User: The target is a bacterial DUF2442 domain-containing protein.

Target sequence: MSSRKSTPRTSSSAGTNTFTAEPRAAGIDFTDDTLILRLADGRRLLVPLDWLPRLKNASASDRSRYELIDGGEEIRWPTLDEDLSVPGLLGLPD

Starting minibinder sequence: SNLEAAKELENISEEALEIMLELLKKYGPNGEVDKLKEEAREVFQSLGYKVEMREIVLPNGIRLDVIITSKNGQPVMLIVLIKPPQ

Here is the predicted structure of the unmutated complex.
Amino acid sequence: MSSRKSTPRTSSSAGTNTFTAEPRAAGIDFTDDTLILRLADGRRLLVPLDWLPRLKNASASDRSRYELIDGGEEIRWPTLDEDLSVPGLLGLPD
Amino acid sequence: SNLEAAKELENISEEALEIMLELLKKYGPNGEVDKLKEEAREVFQSLGYKVEMREIVLPNGIRLDVIITSKNGQPVMLIVLIKPPQ
């Protein structure tokens, strides 16, 4: 546990500041060990399921029962009581 | 047209997704993060992607290892939340 507080910041390089766009989910897929989030702008966000134990331990049926909230800024699995903020996954204010 | 550009970006993102999923199968989730990053750079660069590696610390203290890719001037950014070694 060596993490420190800090604002989420990019370097001073403008070409690396893709985290400031407000991302919205357009779809979700899974592999055996990875959540694949398709963003509305065509980008892909991959999150290892080891980071998401409720989803990792869920049935395929429960994993597929999700809702896109606020135009895709939030993803909710009501049967798993799990919520993900898409900007939060990217370190952006949500 | 803008529709054709959007389809091209989606195709590039699908290519990047397939590459990253293969690398994750090879190295993760078992915590071979440095090897994953090294091979990701080599593979994506060999295919014409620009690759950046970053560590982001979220406000809640969680550390993310992020791989950022772009191709043909289009950001396709594949963000992979890799669990750091304990």
């Amino acid at each position: 546990m060596s993490s420190r507080k800090s604002t989420p910041r990019t370097s001073s390089s403008a070409g690396t500041n893709t985290f400031t766009a407000e991302p919205r989910a357009a779809g979700i897929d899974f592999t055996d060990d990875t959540l694949i989030l398709r963003l509305a702008d065509g980008r892909r966000l991959l999150v290892p399921l080891d980071w998401l134990p409720r989803l990792k331990n869920a049935s395929a049926s429960d994993r597929s029962r999700y809702e896109l909230i606020d135009g895709g800024e939030e993803i909710r699995w009501p049967t798993l009581d799990e919520d993900l903020s898409v900007p939060g996954l990217l370190g952006l204010p949500d | 047209s803008n529709l054709e550009a959007a389809k091209e970006l989606e195709n590039i993102s699908e290519e990047a997704l397939e590459i990253m999923l293969e690398l994750l199968k090879k190295y993760g989730p078992n915590g071979e993060v440095d090897k994953l990053k090294e091979e990701a750079r080599e593979v994506f660069q060999s295919l014409g992607y620009k690759v950046e590696m970053r560590e982001i610390v979220l406000p809640n203290g969680i550390r993310l290892d992020v791989i950022i890719t772009s191709k043909n001037g289009q950001p396709v950014m594949l963000i992979v939340l890799i669990k750091p070694p304990q």

Reply: Every structure and every reported effect here comes from prediction, not measurement.

User: The first step changes the binder's Glu52 to Pro and Pro75 to Ile. What happens?

Reply: The design ranks about level with the start, which remains the incumbent, the best design so far. Position 52, on the first strand, has no lasting target contact either way. On the third strand, Ile75 rests against the target's Thr18 and Arg43, which proline only grazed. The binder also repositions, trading some contacts for others with no net benefit.

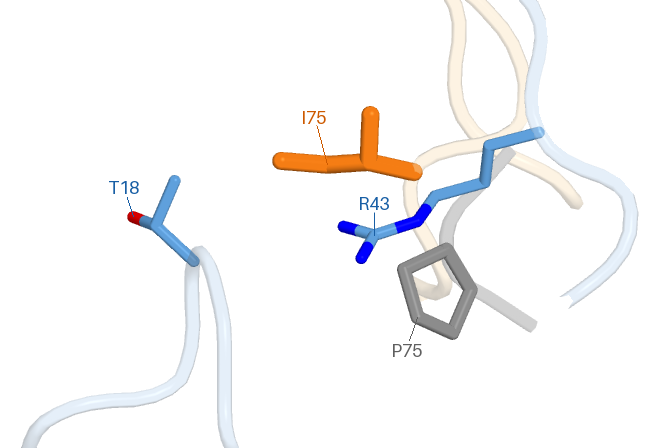
Pro75 to Ile beside Thr18 and Arg43, with the old side chain gray, the new one orange and target residues blue. The close-ups each come from a single predicted structure, whose polar contacts are dashed; some don't hold up in repeat predictions, and the text doesn't count them.

User: What about Arg63 to Asn with Lys83 to Tyr?

Reply: Computed binding is essentially unchanged, so neither is kept. Position 63, on the second strand, holds no target contact in either form. Tyr83, on the third, lies against the target's Trp51, which lysine only brushed, but the pair gains nothing from it overall.

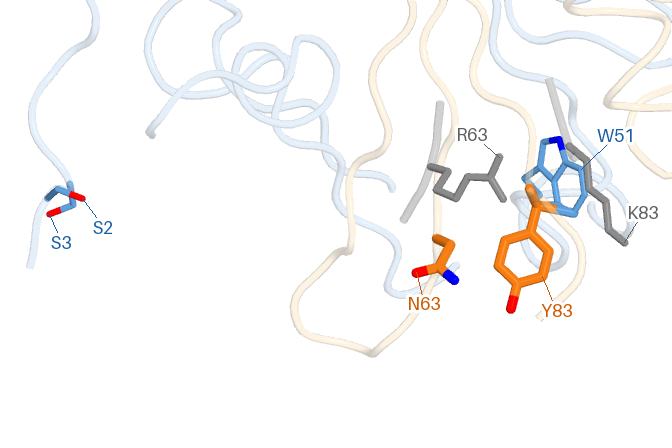
Lys83 to Tyr and Arg63 to Asn, with the target's Ser2, Ser3 and Trp51.

User: And Pro29 to Thr with Ile79 to Val?

Reply: This ranks higher and becomes the incumbent. Position 29, in the first helix, moves from the target's Asp50 to Pro48, and position 79, on the third strand, from the target's Leu45 to Leu46. As the binder resettles, its Glu10 forms a salt bridge with the target's Arg44, and its Val76 makes a backbone hydrogen bond to that same residue. Better strand pairing may explain the gain, though neither mutation can be credited alone.

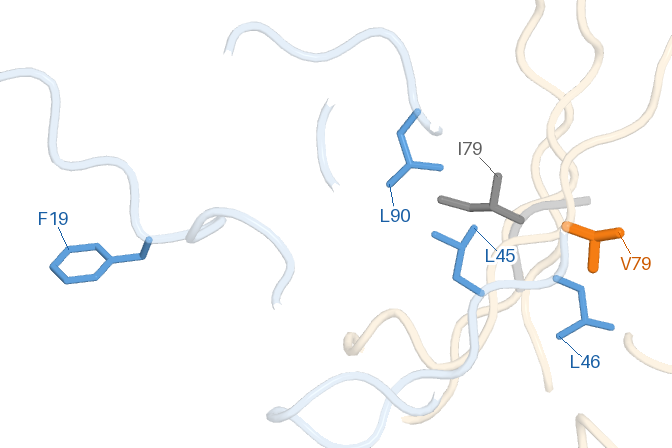
Ile79 to Val among the target's Phe19, Leu45, Leu46 and Leu90.

User: How does Met20 to Leu fare?

Reply: Computed binding goes down, and methionine stays. From the first helix, Met20 presses against the target's Leu46, whereas leucine hardly reaches it. The binder also loses the Glu10 salt bridge and Ile56's contact with the target's Leu90. The longer, more flexible methionine probably fits this spot better.

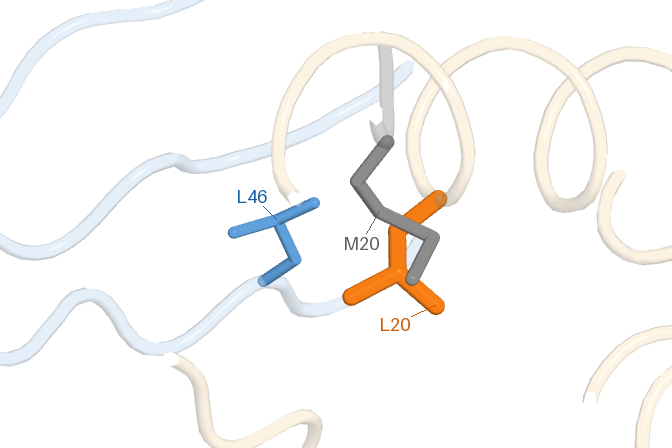
Met20 to Leu next to the target's Leu46.

User: What does Ser13 to Thr do?

Reply: The ranking hardly moves, so the incumbent holds. Ser13, in the first helix, hydrogen-bonds to the backbone of the target's Gly42. Threonine instead leans on the target's Arg44, and the binder's Glu10 loses its salt bridge. The new packing may offset the lost polar contacts.

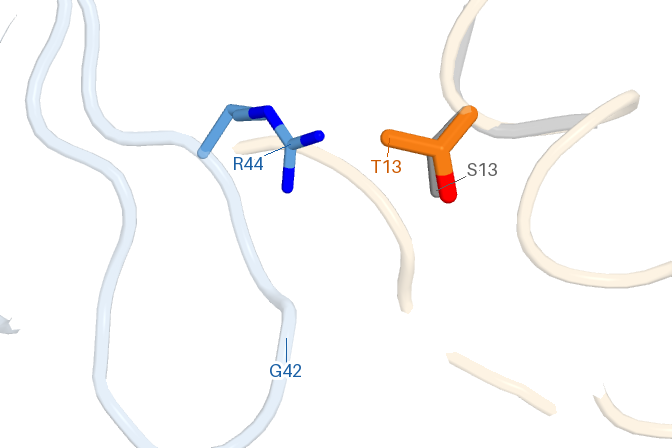
Ser13 to Thr near the target's Gly42 and Arg44, with the old binder overlaid on the new pose.

User: And changing Glu10 to Gln?

Reply: Computed binding holds steady, and the mutation is not adopted. Neutral glutamine gives up this helix position's salt bridge with the target's Arg44 and finds no replacement. That suggests the bridge contributes little.

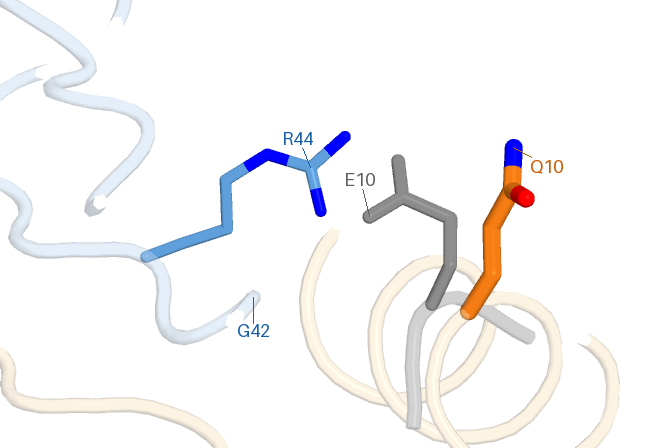
Glu10 to Gln with the target's Gly42 and Arg44.

User: What comes of Met77 to Leu?

Reply: It ranks lower and is dropped. Both side chains, on the third strand, sit against the target's Arg44 and Leu46. Elsewhere, the binder's Leu17 loses the target's Ile36, and the Glu10 bridge goes. Since that bridge seems dispensable, leucine's shape more likely disturbs the neighboring hydrophobic packing.

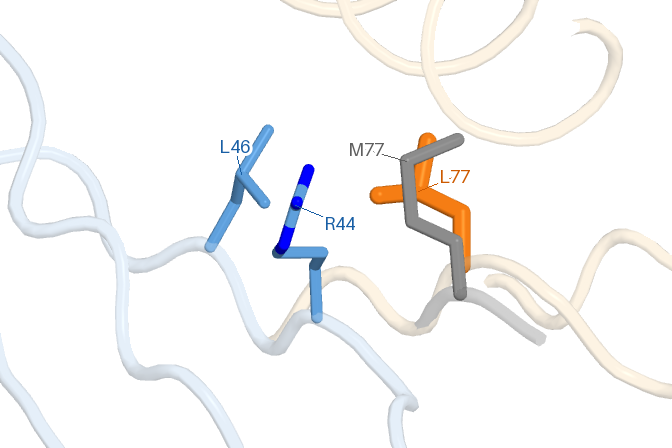
Met77 to Leu against the target's Arg44 and Leu46.

User: How about Asn30 to Gly?

Reply: There is no real difference in rank, so asparagine stays. Glycine removes a hydrogen bond from the first helix to the target's Asp50, while the binder's Arg54 and Pro75 pick up the target's Phe19 and Thr18, respectively. Either the bond matters little or those contacts compensate.

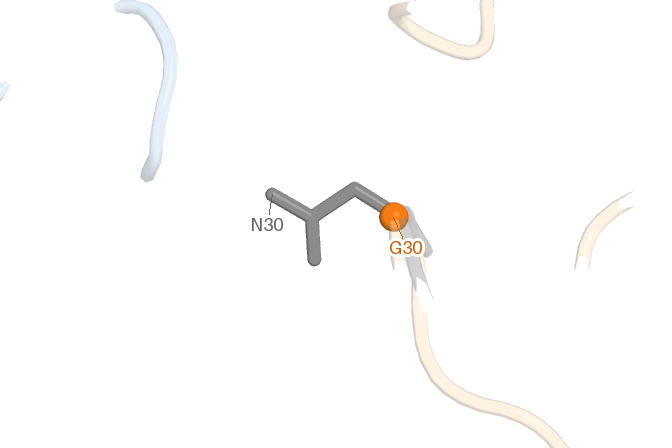
Asn30 to Gly, with the old binder overlaid on the new pose and no target residue close enough to draw.

User: What happens with Ile82 to Phe?

Reply: Computed binding stays about the same, as does the incumbent. Both residues, on the third strand, lie against the target's Trp51. An aromatic ring apparently fits there but offers no advantage over an aliphatic side chain.

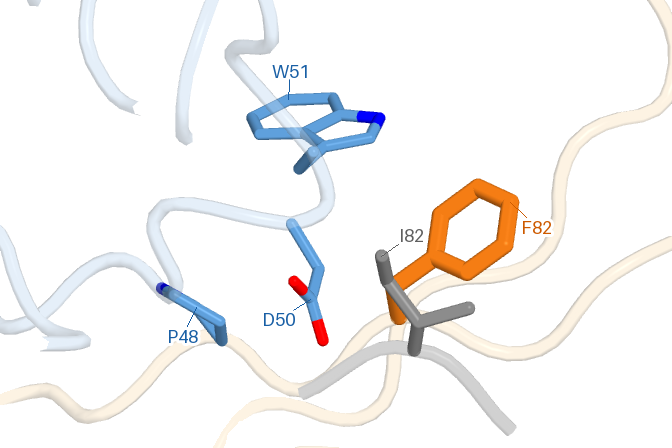
Ile82 to Phe near the target's Pro48, Asp50 and Trp51.

User: Next is Gly28 to Val with Leu58 to Lys. What is the result?

Reply: Computed binding goes up, and both are carried forward. Val28 gives the first helix a contact with the target's Asp33 that glycine lacked. Lys58, on the first strand, gives up leucine's faint touch on the target's Trp51. The binder shifts so that its Leu78 and Val80 meet the target's Leu45 and Trp51, and its Arg63 hydrogen-bonds to the backbone of the target's Leu89, though its Ile56 leaves the target's Leu90. A better-seated third strand may be responsible, but the mutations' shares cannot be separated.

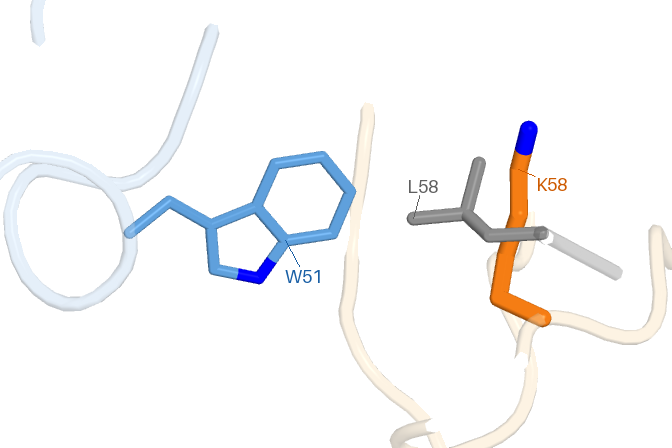
Leu58 to Lys with the target's Trp51.

User: And Arg54 to Phe with Leu81 to Ala?

Reply: The pair ranks lower and is discarded. On the first strand, Phe54 settles against the target's Phe19, where arginine only skimmed the target's Asn17 and Leu90. On the third, Ala81 grazes the target's Pro48, while leucine had no lasting contact. The binder moves, gaining helix contacts with the target's Thr34 and Leu46 but losing the hydrogen bonds from its Ser13 and Arg63. Those losses may contribute, though neither mutation can be singled out.

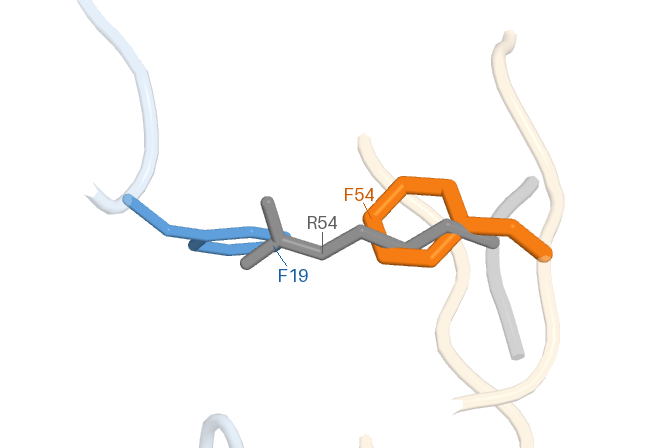
Arg54 to Phe beside the target's Phe19, with the old binder overlaid on the new pose.

User: What about Leu24 to Glu with Ile82 to Phe?

Reply: Computed binding goes down sharply, so the incumbent stands. Leu24, in the first helix, lightly touches the target's Thr34 and Leu46; glutamate hydrogen-bonds to Thr34 instead. Phe82 keeps the contact with the target's Trp51, while the binder's Arg63 loses its hydrogen bond. Phe82 alone was neutral on the previous incumbent, so Glu24 is the likelier cause. One hydrogen bond may not repay the cost of placing a charge beside a hydrophobic patch.

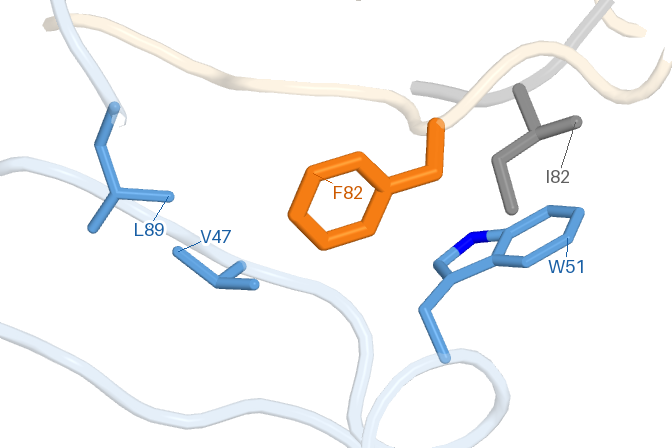
Ile82 to Phe among the target's Val47, Trp51 and Leu89.

User: How do Leu78 to Trp and Ile82 to Met fare?

Reply: They leave the rank roughly where it was and are not kept. Trp78, on the third strand, retains leucine's backbone hydrogen bonds to the target's Arg44 and Leu46 and its contacts with Leu45 and Leu90, but swaps the target's Phe19 for Arg43. Met82 stays against the target's Trp51 and adds a hydrogen bond through its backbone. The binder readjusts, apparently accommodating the extra bulk with strand pairing intact.

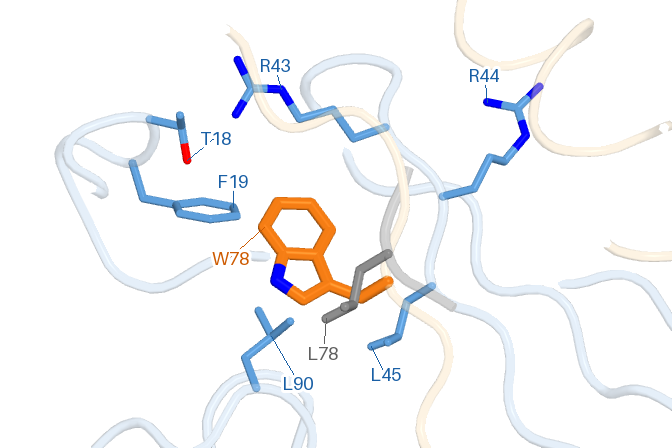
Leu78 to Trp among the target's Phe19, Arg43, Leu45 and Leu90.

User: What does Met77 to Ile do?

Reply: It ranks higher, giving a new incumbent. Isoleucine touches the target's Arg44 and Leu46 just as methionine did. The differences lie elsewhere: the binder's Leu17 gains the target's Arg44 and its Leu21 gains Thr34 and Leu46, while its Ser13, Arg63 and Pro75 each lose a contact. Leucine ranked lower here on an earlier incumbent, so hydrophobicity alone seems insufficient. Isoleucine branches next to the backbone, which suits a strand and may help the helix settle alongside.

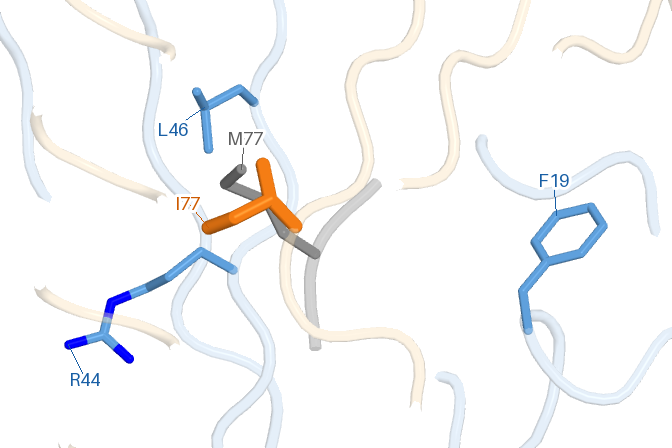
Met77 to Ile with the target's Phe19, Arg44 and Leu46.

User: And Lys83 to Phe?

Reply: Up goes computed binding, and Phe83 joins the incumbent. Lysine has no lasting target contact at this stage, and phenylalanine only brushes the target's Trp51, so the contacts do not explain the gain. Tyrosine brought no benefit earlier, though in a different background and with a second mutation.

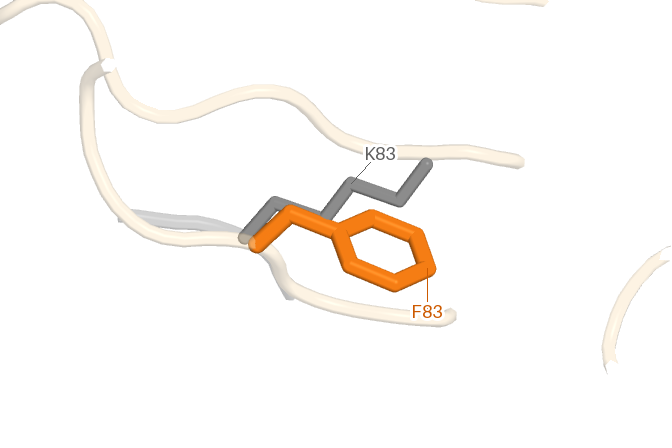
Lys83 to Phe, with no target residue close enough to draw.

User: What about Leu17 to Gly with Leu81 to Gln?

Reply: The two designs rank about equally, so both leucines stay. Leu17, in the first helix, rests on the target's Arg44 and Leu46, whereas glycine scarcely meets Leu46. The binder's Ser13 and Glu14 gain contacts with the target's Arg43 and Arg44, perhaps compensating. Position 81 lies against the target's Pro48 as either residue.

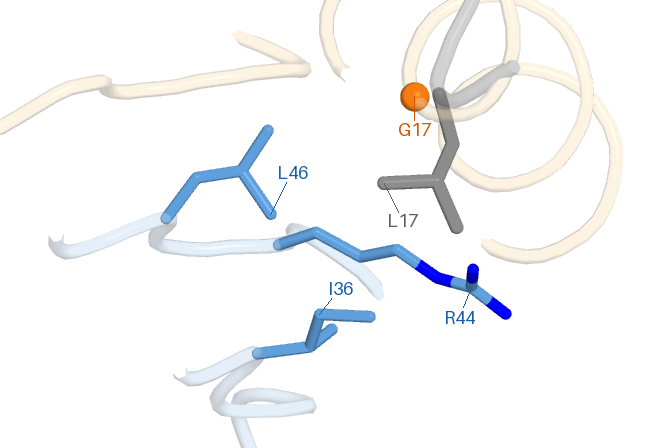
Leu17 to Gly near the target's Ile36, Arg44 and Leu46.

User: How does Leu24 to Met turn out?

Reply: Computed binding shows no appreciable change, and leucine is retained. Methionine keeps the contact with the target's Leu46 and also reaches Pro48. Set beside the glutamate result, this suggests that staying nonpolar matters more here than extra reach.

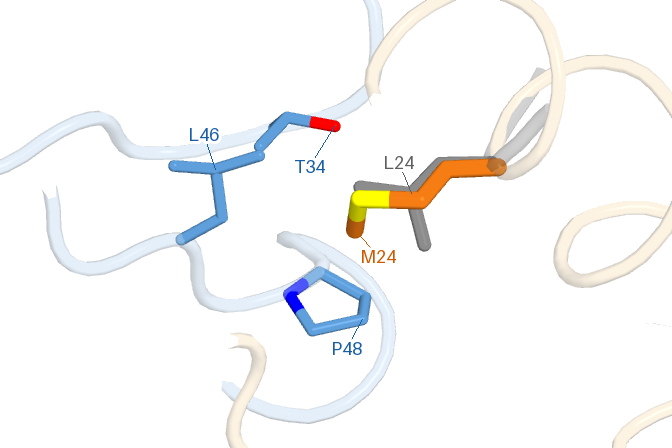
Leu24 to Met with the target's Thr34, Leu46 and Pro48.

User: And Ile62 to Val?

Reply: It ties with the incumbent, which stays. Neither side chain at this second-strand position makes a lasting target contact, so removing a methyl group plausibly matters little.

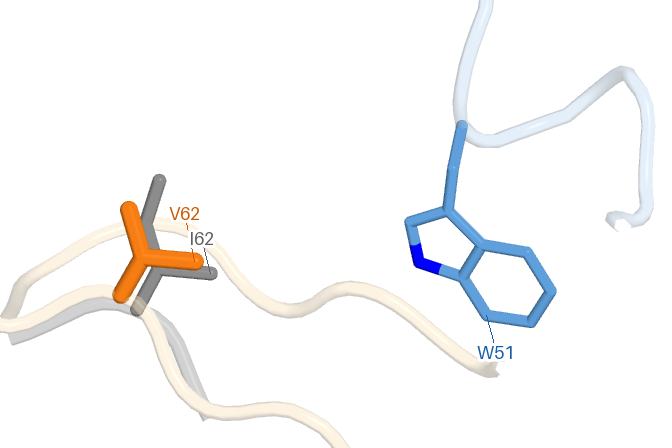
Ile62 to Val with the target's Trp51.

User: Which design is best overall?

Reply: The one carrying Gly28 to Val, Pro29 to Thr, Leu58 to Lys, Met77 to Ile, Ile79 to Val and Lys83 to Phe. It ranks far higher than the start, and its interface is predicted with confidence.

Final sequence: SNLEAAKELENISEEALEIMLELLKKYVTNGEVDKLKEEAREVFQSLGYKVEMREIVKPNGIRLDVIITSKNGQPVILVVLIFPPQ

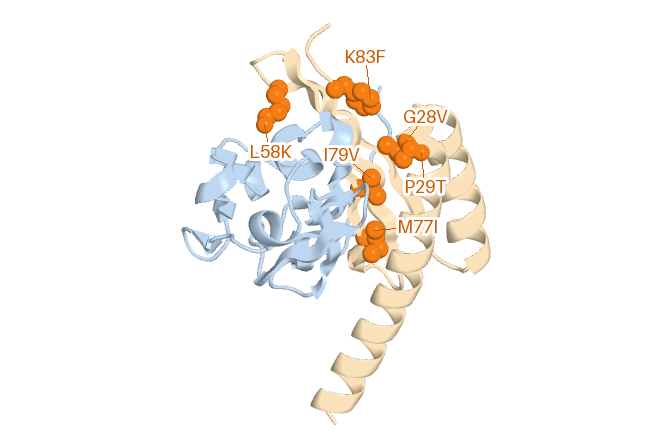
The final complex, with the target pale blue, the binder pale orange and side chains that differ from the start as orange spheres.

User: What does this target want from a binder?

Reply: The predictions favor a strand paired with the target's own, with hydrophobic side chains around it. The binder's Val76, Leu78 and Val80 make backbone hydrogen bonds with the target's Arg44 and Leu46. Nonpolar residues from binder positions 77 to 82 cover the target's Arg44, Leu45, Leu46, Pro48 and Trp51. Isoleucine is preferred at 77, while 78 and 82 appear to tolerate other large hydrophobic residues. Phenylalanine is favored at 83, for unclear reasons.

Alongside, the binder's helix brings Leu17, Met20, Leu21 and Leu24 onto the target's Leu46, and Val28 onto Pro48. Methionine suits position 20 and a nonpolar residue suits 24, while 17 seems more forgiving. From the other strands, the binder's Arg54, Val66 and Ile68 meet the target's Phe19, its Ile56 and Leu64 meet Gly91 and Leu89, and its Lys58 hydrogen-bonds to the backbone of the target's Gly88.

The predictions disfavor leucine at binder positions 20 and 77, Phe54 combined with Ala81, and probably a negative charge at 24. The peripheral polar contacts from positions 10, 13 and 30 appear replaceable, so the modelled priority is strand pairing and a close hydrophobic fit around the target's Leu46.